The target is an HPr family phosphocarrier protein from Oceanidesulfovibrio.

Target sequence: MAERKDTMENAENGDVLTARTEVRVMNEQGLHARPAAKLAQEAQKYGCEVYLVAGDERVDAKSVVDILTLAAAHGTDLVLETQGEGASEAADRLALFFRNRFEDTV

Starting minibinder: SEELAEAIQSAYFALNLIVENGLAEDLEAAKREVLPEEGELEGLSEEEAVAVIEKRLDAFMDEVVEKYRAEKAAKKAKKNQ

Structure prediction before any mutation:
């Protein structure tokens, strides 16, 4: 059964557009090299900043190595945080990408 | 097969990014270590072939991440002095 919280409130903070949404690692082997690469590649399509937050750790989601340092296992809840122009759309699209276990059309 | 092709493409992307960021020096050596040569995976199911590539990529990236963490720890120690 898929778990998602797509009702996260999008918030603007001063002059920076910021979006935050909860996502969960659905891959059985966790956020290992292949899904991390897919995520980084997808995130690089957006001009805004993209971060993954796991507890006290906050990493650049456009960097495969940074993502891998989280060592996020199957079932780990993360916060997907985007900042800048297009942040809300990027957060929505990337959250969907998480739910699809990093399968996309390209 | 589509799944095998995607696994290879994802691996190639990861390797390119690692070299671009200076975390590995020799892209061709990295490709030889992770990516299959023609015929190398002959006789394997798609699932088995993908698993081979993923295992190789994970092993390679584990070493890269370990080095990266060590470098970050060294920088943090210098900053605290």
């Amino acid at each position: 059964m898929a778990e998602r919280k797509d009702t996260m409130e999008n918030a603007e903070n001063g002059d920076v557009l910021t979006a935050r949404t909860e996502v969960r690692v659905m891959n059985e082997q966790g956020l290992h090299a292949r899904p991390a690469a897919k995520l980084a590649q997808e995130a690089q399509k957006y001009g805004c900043e993209v971060y993954l937050v796991a507890g006290d750790e906050r990493v650049d989601a456009k960097s495969v190595v940074d993502i891998l340092t989280l060592a996020a296992a199957h079932g780990t809840d993360l916060v997907l945080e985007t900042q800048g122009e297009g942040a809300s759309e990027a957060a929505d699209r990337l959250a969907l990408f998480f739910r699809n276990r990093f399968e996309d059309t390209v | 097969s589509e799944e095998l092709a995607e696994a290879i493409q994802s691996a190639y992307f990861a390797l390119n990014l690692i070299v671009e960021n200076g975390l590995a020096e020799d892209l061709e050596a990295a490709k030889r270590e992770v990516l299959p040569e023609e015929g190398e995976l002959e006789g394997l199911s798609e699932e088995e072939a993908v698993a081979v590539i993923e295992k190789r990529l994970d092993a390679f990236m584990d070493e890269v991440v370990e080095k990266y963490r060590a470098e970050k720890a060294a920088k943090k120690a210098k900053k605290n002095q």

Every structure and binding outcome here is computed from a model of the interface, and none is measured.

## Variant 1: position 57

What does L57F, in the binder's third helix, do to the starting design?

Prediction: It binds far more tightly and becomes the baseline. Leucine rests against the target's A33, while phenylalanine also reaches R34 and A37. The broad ring probably covers more of the nonpolar surface offered by the alanines and the arginine's stem. The binder's first helix adjusts too: F13 gains the target's Q44 and V64, and A14 meets that valine as L17 leaves it.

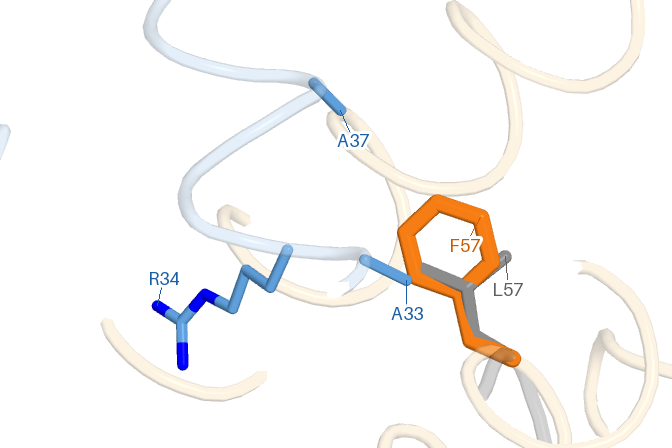
L57F beside the target's A33, R34 and A37, with the old side chain gray, the new one orange and target residues blue. Dashes in these pictures mark polar contacts in a single prediction; the text counts only contacts that most of the models share.

## Variant 2: positions 3, 13, 54 and 58

How does the binder fare with E3F+F13L+E54V+D58E?

Prediction: A large loss, with no reliable placement on the target. In the baseline, E3 and E54 form salt bridges with the target's R34, F13 lies across its A37, A40, Q41, Q44 and V64, and D58 hydrogen-bonds to its H32 and A33 backbone. Removing the acids, shrinking the ring or lengthening the aspartate could each matter.

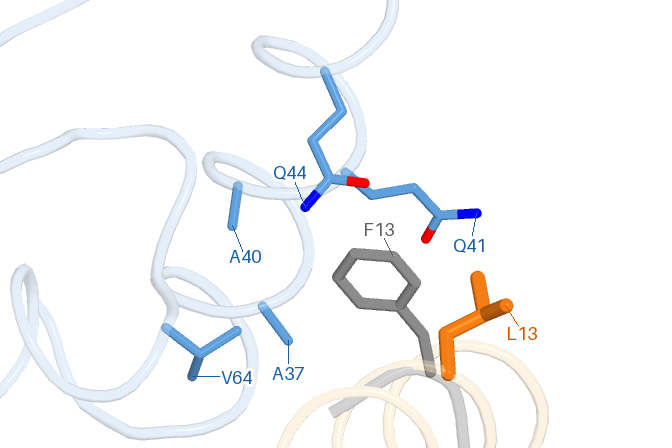
F13L laid onto the earlier design's pose, with the target's A37, A40, Q41, Q44 and V64.

## Variant 3: position 14

What happens with A14M in the first helix?

Prediction: This is a far poorer binder, and its position on the target becomes uncertain. The baseline's alanine sits against the target's V64. Methionine is also nonpolar but much longer, so the likely problem is lack of room.

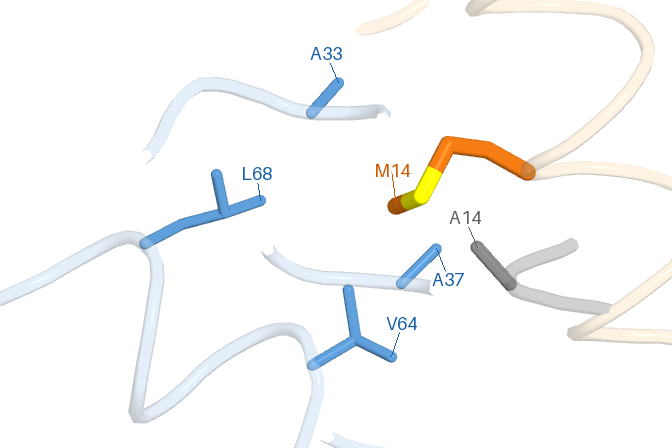
A14M with the target's A33, A37, V64 and L68.

## Variant 4: position 6

What follows from E6D, a shorter acid in the first helix?

Prediction: The variant is superior by the score and becomes the baseline. Both acids form salt bridges with the target's R34 and K38, but glutamate also comes close to its negatively charged E103. Aspartate appears to keep the attraction while easing the repulsion.

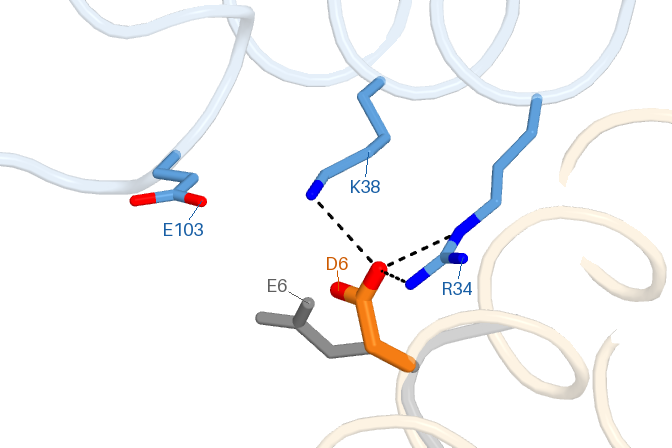
E6D with the target's R34, K38 and E103.

## Variant 5: positions 3, 6, 7 and 23

How does E3D+D6Q+A7E+L23Y compare with the baseline?

Prediction: It binds far more weakly, and the model settles on no trustworthy arrangement. The edits shorten one acid paired with the target's R34, neutralize another that also pairs with K38, and put a charge where A7 nestles against R34. In the binder's loop, tyrosine replaces a leucine touching the target's V65. Lost charge pairing or crowding is plausible, but no single edit can be blamed.

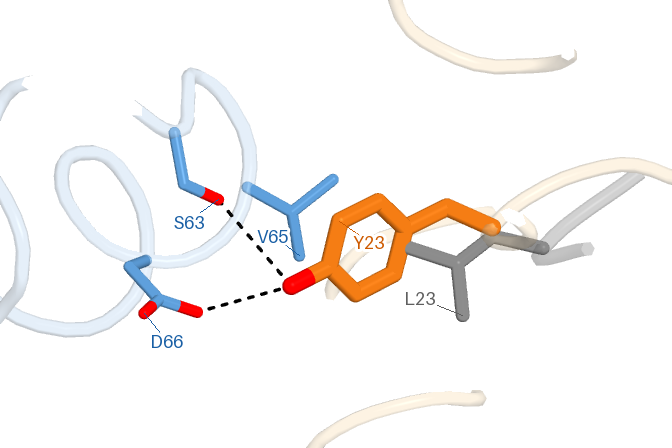
L23Y with the target's S63, V65 and D66.

## Variant 6: positions 10, 17, 54 and 58

What is the effect of S10N+L17I+E54K+D58L?

Prediction: Another large loss, again without a dependable binding geometry. The baseline's S10 and L17 only graze the target, so the third-helix edits are the likelier suspects. E54K puts a positive charge where an acid paired with the target's R34, and leucine cannot make D58's hydrogen bonds to the target's H32 and A33 backbone.

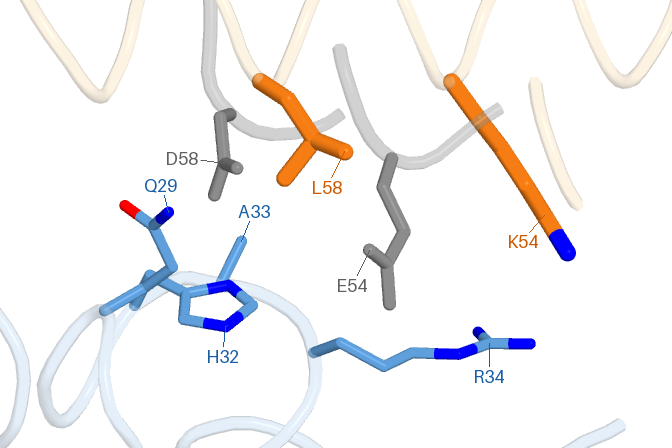
D58L and E54K with the target's Q29, H32, A33 and R34.

## Variant 7: positions 17, 18, 21 and 41

Does L17Q+I18V+N21Q+L41I change the picture?

Prediction: This is a better binder, and all four edits enter the baseline. Where leucine only skimmed the surface, Q17 hydrogen-bonds to the backbone of the target's K62 and V64 and leans against S63. Q21 hydrogen-bonds to that serine, whereas asparagine had no lasting contact. Position 18 still brushes the target's V65, and loop position 41 stays out of contact. Glutamine's reach and polar tip probably suit this exposed backbone, though no edit is tested alone.

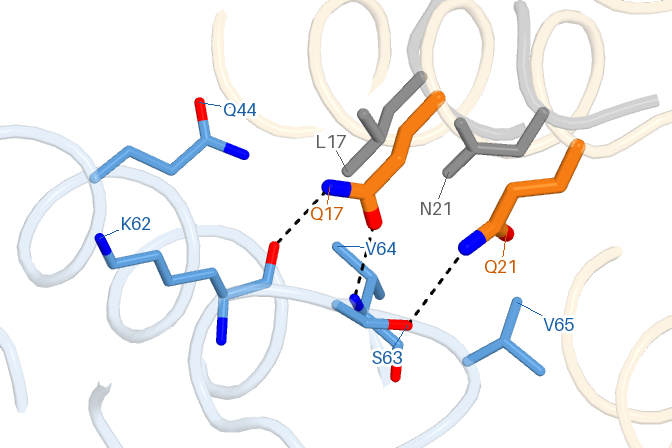
L17Q and N21Q with the target's Q44, K62, S63, V64 and V65.

## Variant 8: positions 3, 14, 50 and 69

What comes of the nonpolar substitutions E3L+A14F+V50F+R69I?

Prediction: The variant is far inferior by the score. L3 gives up the salt bridge to the target's R34, and I69 loses arginine's hydrogen bond to the target's T69 backbone. F50 makes fuller contact with R34 than valine did, and F14 still touches the target's V64. However, the binder's unedited D58 loses its packing against H32 and its bond to the A33 backbone. Bulk at position 14 may be displacing the binder, consistent with A14M, but the other edits could contribute.

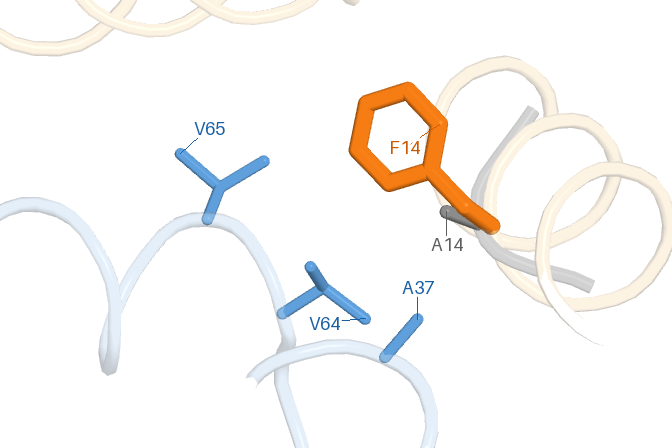
A14F with the target's A37, V64 and V65.

## Variant 9: position 68

What does Y68K do in the third helix?

Prediction: Binding is about the same, so the baseline keeps tyrosine. Its ring touches the target's V65, D66 and T69, and it hydrogen-bonds to D66. Lysine retains the V65 contact and forms a salt bridge with D66, which may compensate for the lost packing.

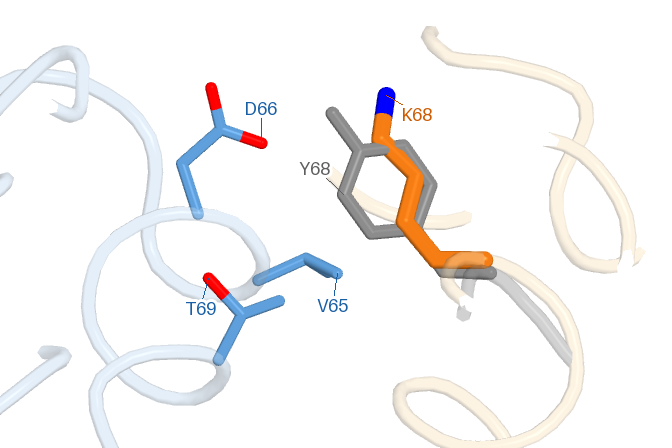
Y68K with the target's V65, D66 and T69.

## Variant 10: position 69

How does the binder respond to R69T?

Prediction: There is no real gain or loss, and the baseline stands. Arginine lies against the target's T69 and hydrogen-bonds to its backbone, while threonine makes no persistent contact. Those interactions seem dispensable, making their loss an unlikely explanation for variant 8.

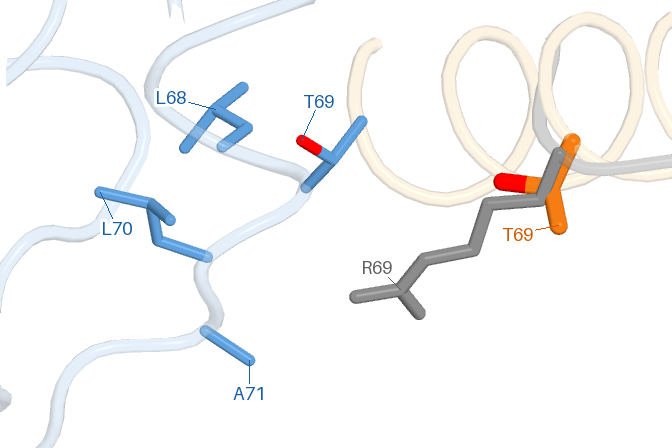
R69T with the target's L68, T69, L70 and A71.

## Variant 11: position 18

What changes with V18R in the first helix?

Prediction: The two designs are about level, and valine stays. Either side chain only brushes the target's V65, suggesting that this position is peripheral enough to accept a long, charged residue. The binder's M61 loses contact with the target's V64 at no evident cost.

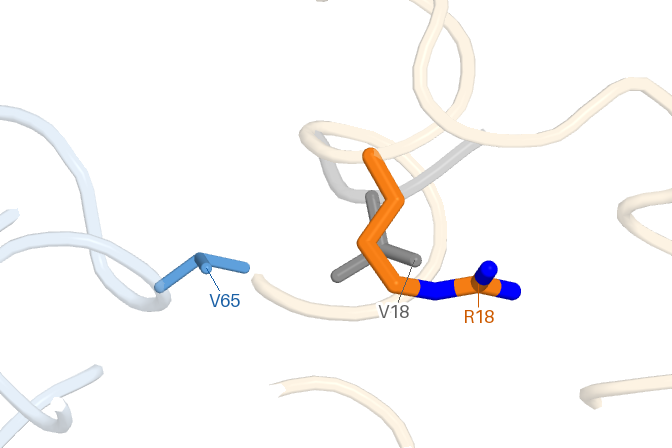
V18R beside the target's V65.

## Variant 12: position 21

How does Q21M measure up?

Prediction: It binds about as tightly, and the baseline is retained. Methionine trades the hydrogen bond to the target's S63 for nonpolar contact with its V65. The binder's Q17 also stops packing against S63, and M61 against the target's V64. The trade may simply balance, but Q21's hydrogen bond does not look essential.

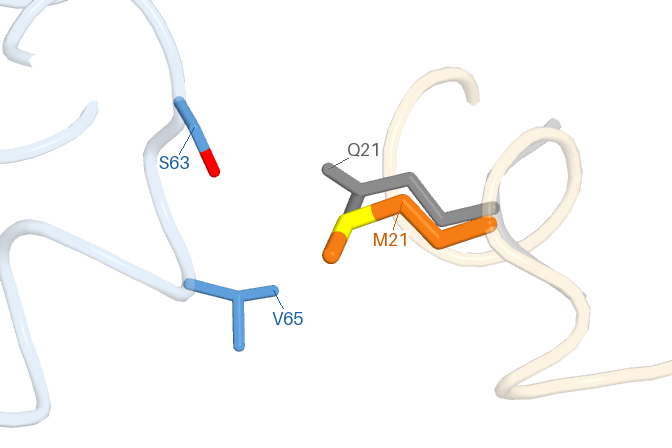
Q21M with the target's S63 and V65.

## Variant 13: positions 6, 10, 13 and 57

Where does D6Y+S10Y+F13Y+F57E leave the design?

Prediction: It is a poorer binder than the baseline. Y6 forfeits the salt bridges to the target's R34 and K38, and E57 retains only A33 from the patch that phenylalanine covered. Y13 loses the target's Q44, while Y10 presses against A37, K38 and Q41, reaching further than serine. Elsewhere, the binder's A7 leaves R34, and Q17 gains packing against the target's V64 as M61 loses it. The new contacts apparently cannot offset these losses, with positions 6 and 57 the main suspects given the earlier single edits.

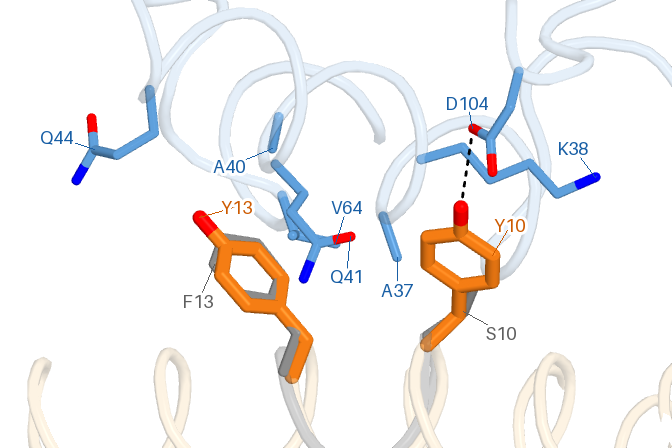
F13Y and S10Y with the target's A37, K38, A40, Q41, Q44, V64 and D104.

## Variant 14: position 13

What about F13W on its own?

Prediction: Binding is essentially unchanged, so phenylalanine remains. Both rings lie across the target's A40, Q41, Q44 and V64. The site seems to have room for tryptophan without offering it any new partner.

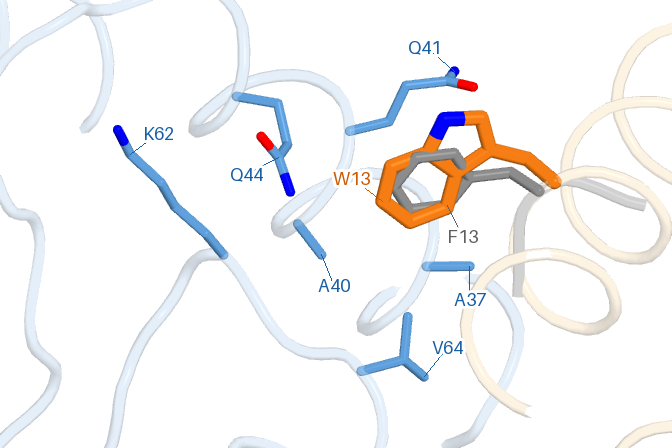
F13W with the target's A37, A40, Q41, Q44, K62 and V64.

## Variant 15: position 18

What happens when V18I restores the starting residue?

Prediction: The variant is comparable by the score and is not carried forward. Valine's faint contact with the target's V65 disappears, as does the binder's M61 contact with the target's V64. This suggests that I18V contributed little to variant 7's predicted gain.

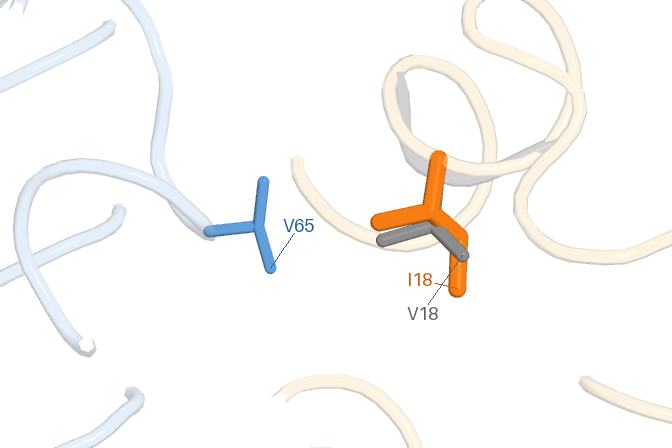
V18I beside the target's V65.

## Variant 16: position 54

What does shortening the acid with E54D do?

Prediction: It makes little difference, and the baseline keeps glutamate. Aspartate preserves both the packing and the salt bridge with the target's R34. The binder's D6 and S10 gain packing against K38 and R34, respectively, without evident benefit. Charge probably matters more than length here.

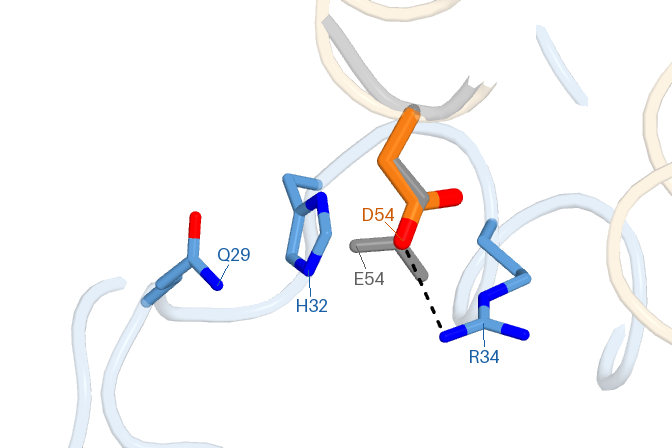
E54D with the target's Q29, H32 and R34.

## The resulting design

The best design overall is variant 7, carrying E6D+L17Q+I18V+N21Q+L41I+L57F. It is a far better predicted binder than the start, with a confidently modelled interface.

Final sequence: SEELADAIQSAYFALNQVVEQGLAEDLEAAKREVLPEEGEIEGLSEEEAVAVIEKRFDAFMDEVVEKYRAEKAAKKAKKNQ

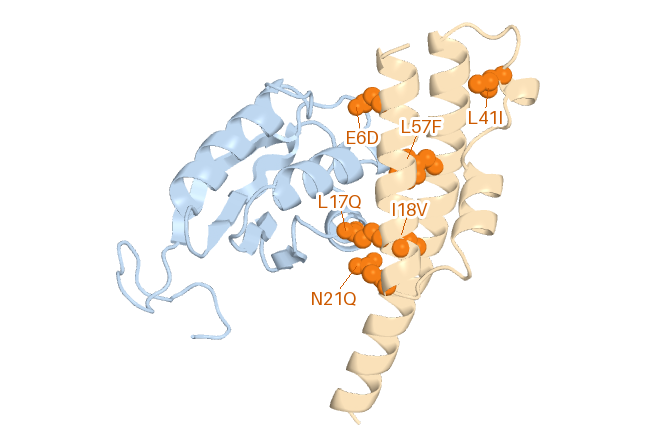
The whole final complex, with the target pale blue, the binder pale orange and side chains that differ from the start as orange spheres.

## What this target wants

The predictions favor an aromatic center built from the binder's first and third helices. Phenylalanine at 57, covering the target's A33, R34 and A37, gives the largest single-edit gain. Position 13 accepts phenylalanine or tryptophan, while position 14 appears to need something small against the target's V64. The binder's M61, L23, V64 and V65 add nonpolar contacts, although none is tested alone.

Around the target's R34 and K38, the predictions favor acids: E3, either acid at 54, and aspartate at 6, where it avoids the target's E103. The binder's D58 supplies hydrogen bonds to H32 and the A33 backbone. Along the target's K62 to V64 stretch, glutamine at 17 is the likeliest source of the added benefit.

Binder positions 18, 21, 68 and 69 tolerate the single edits tried. Avoid bulk at 14, and be wary of replacing F57, altering D58 or removing the acids around the target's R34, though the evidence for those last changes comes mostly from combined edits.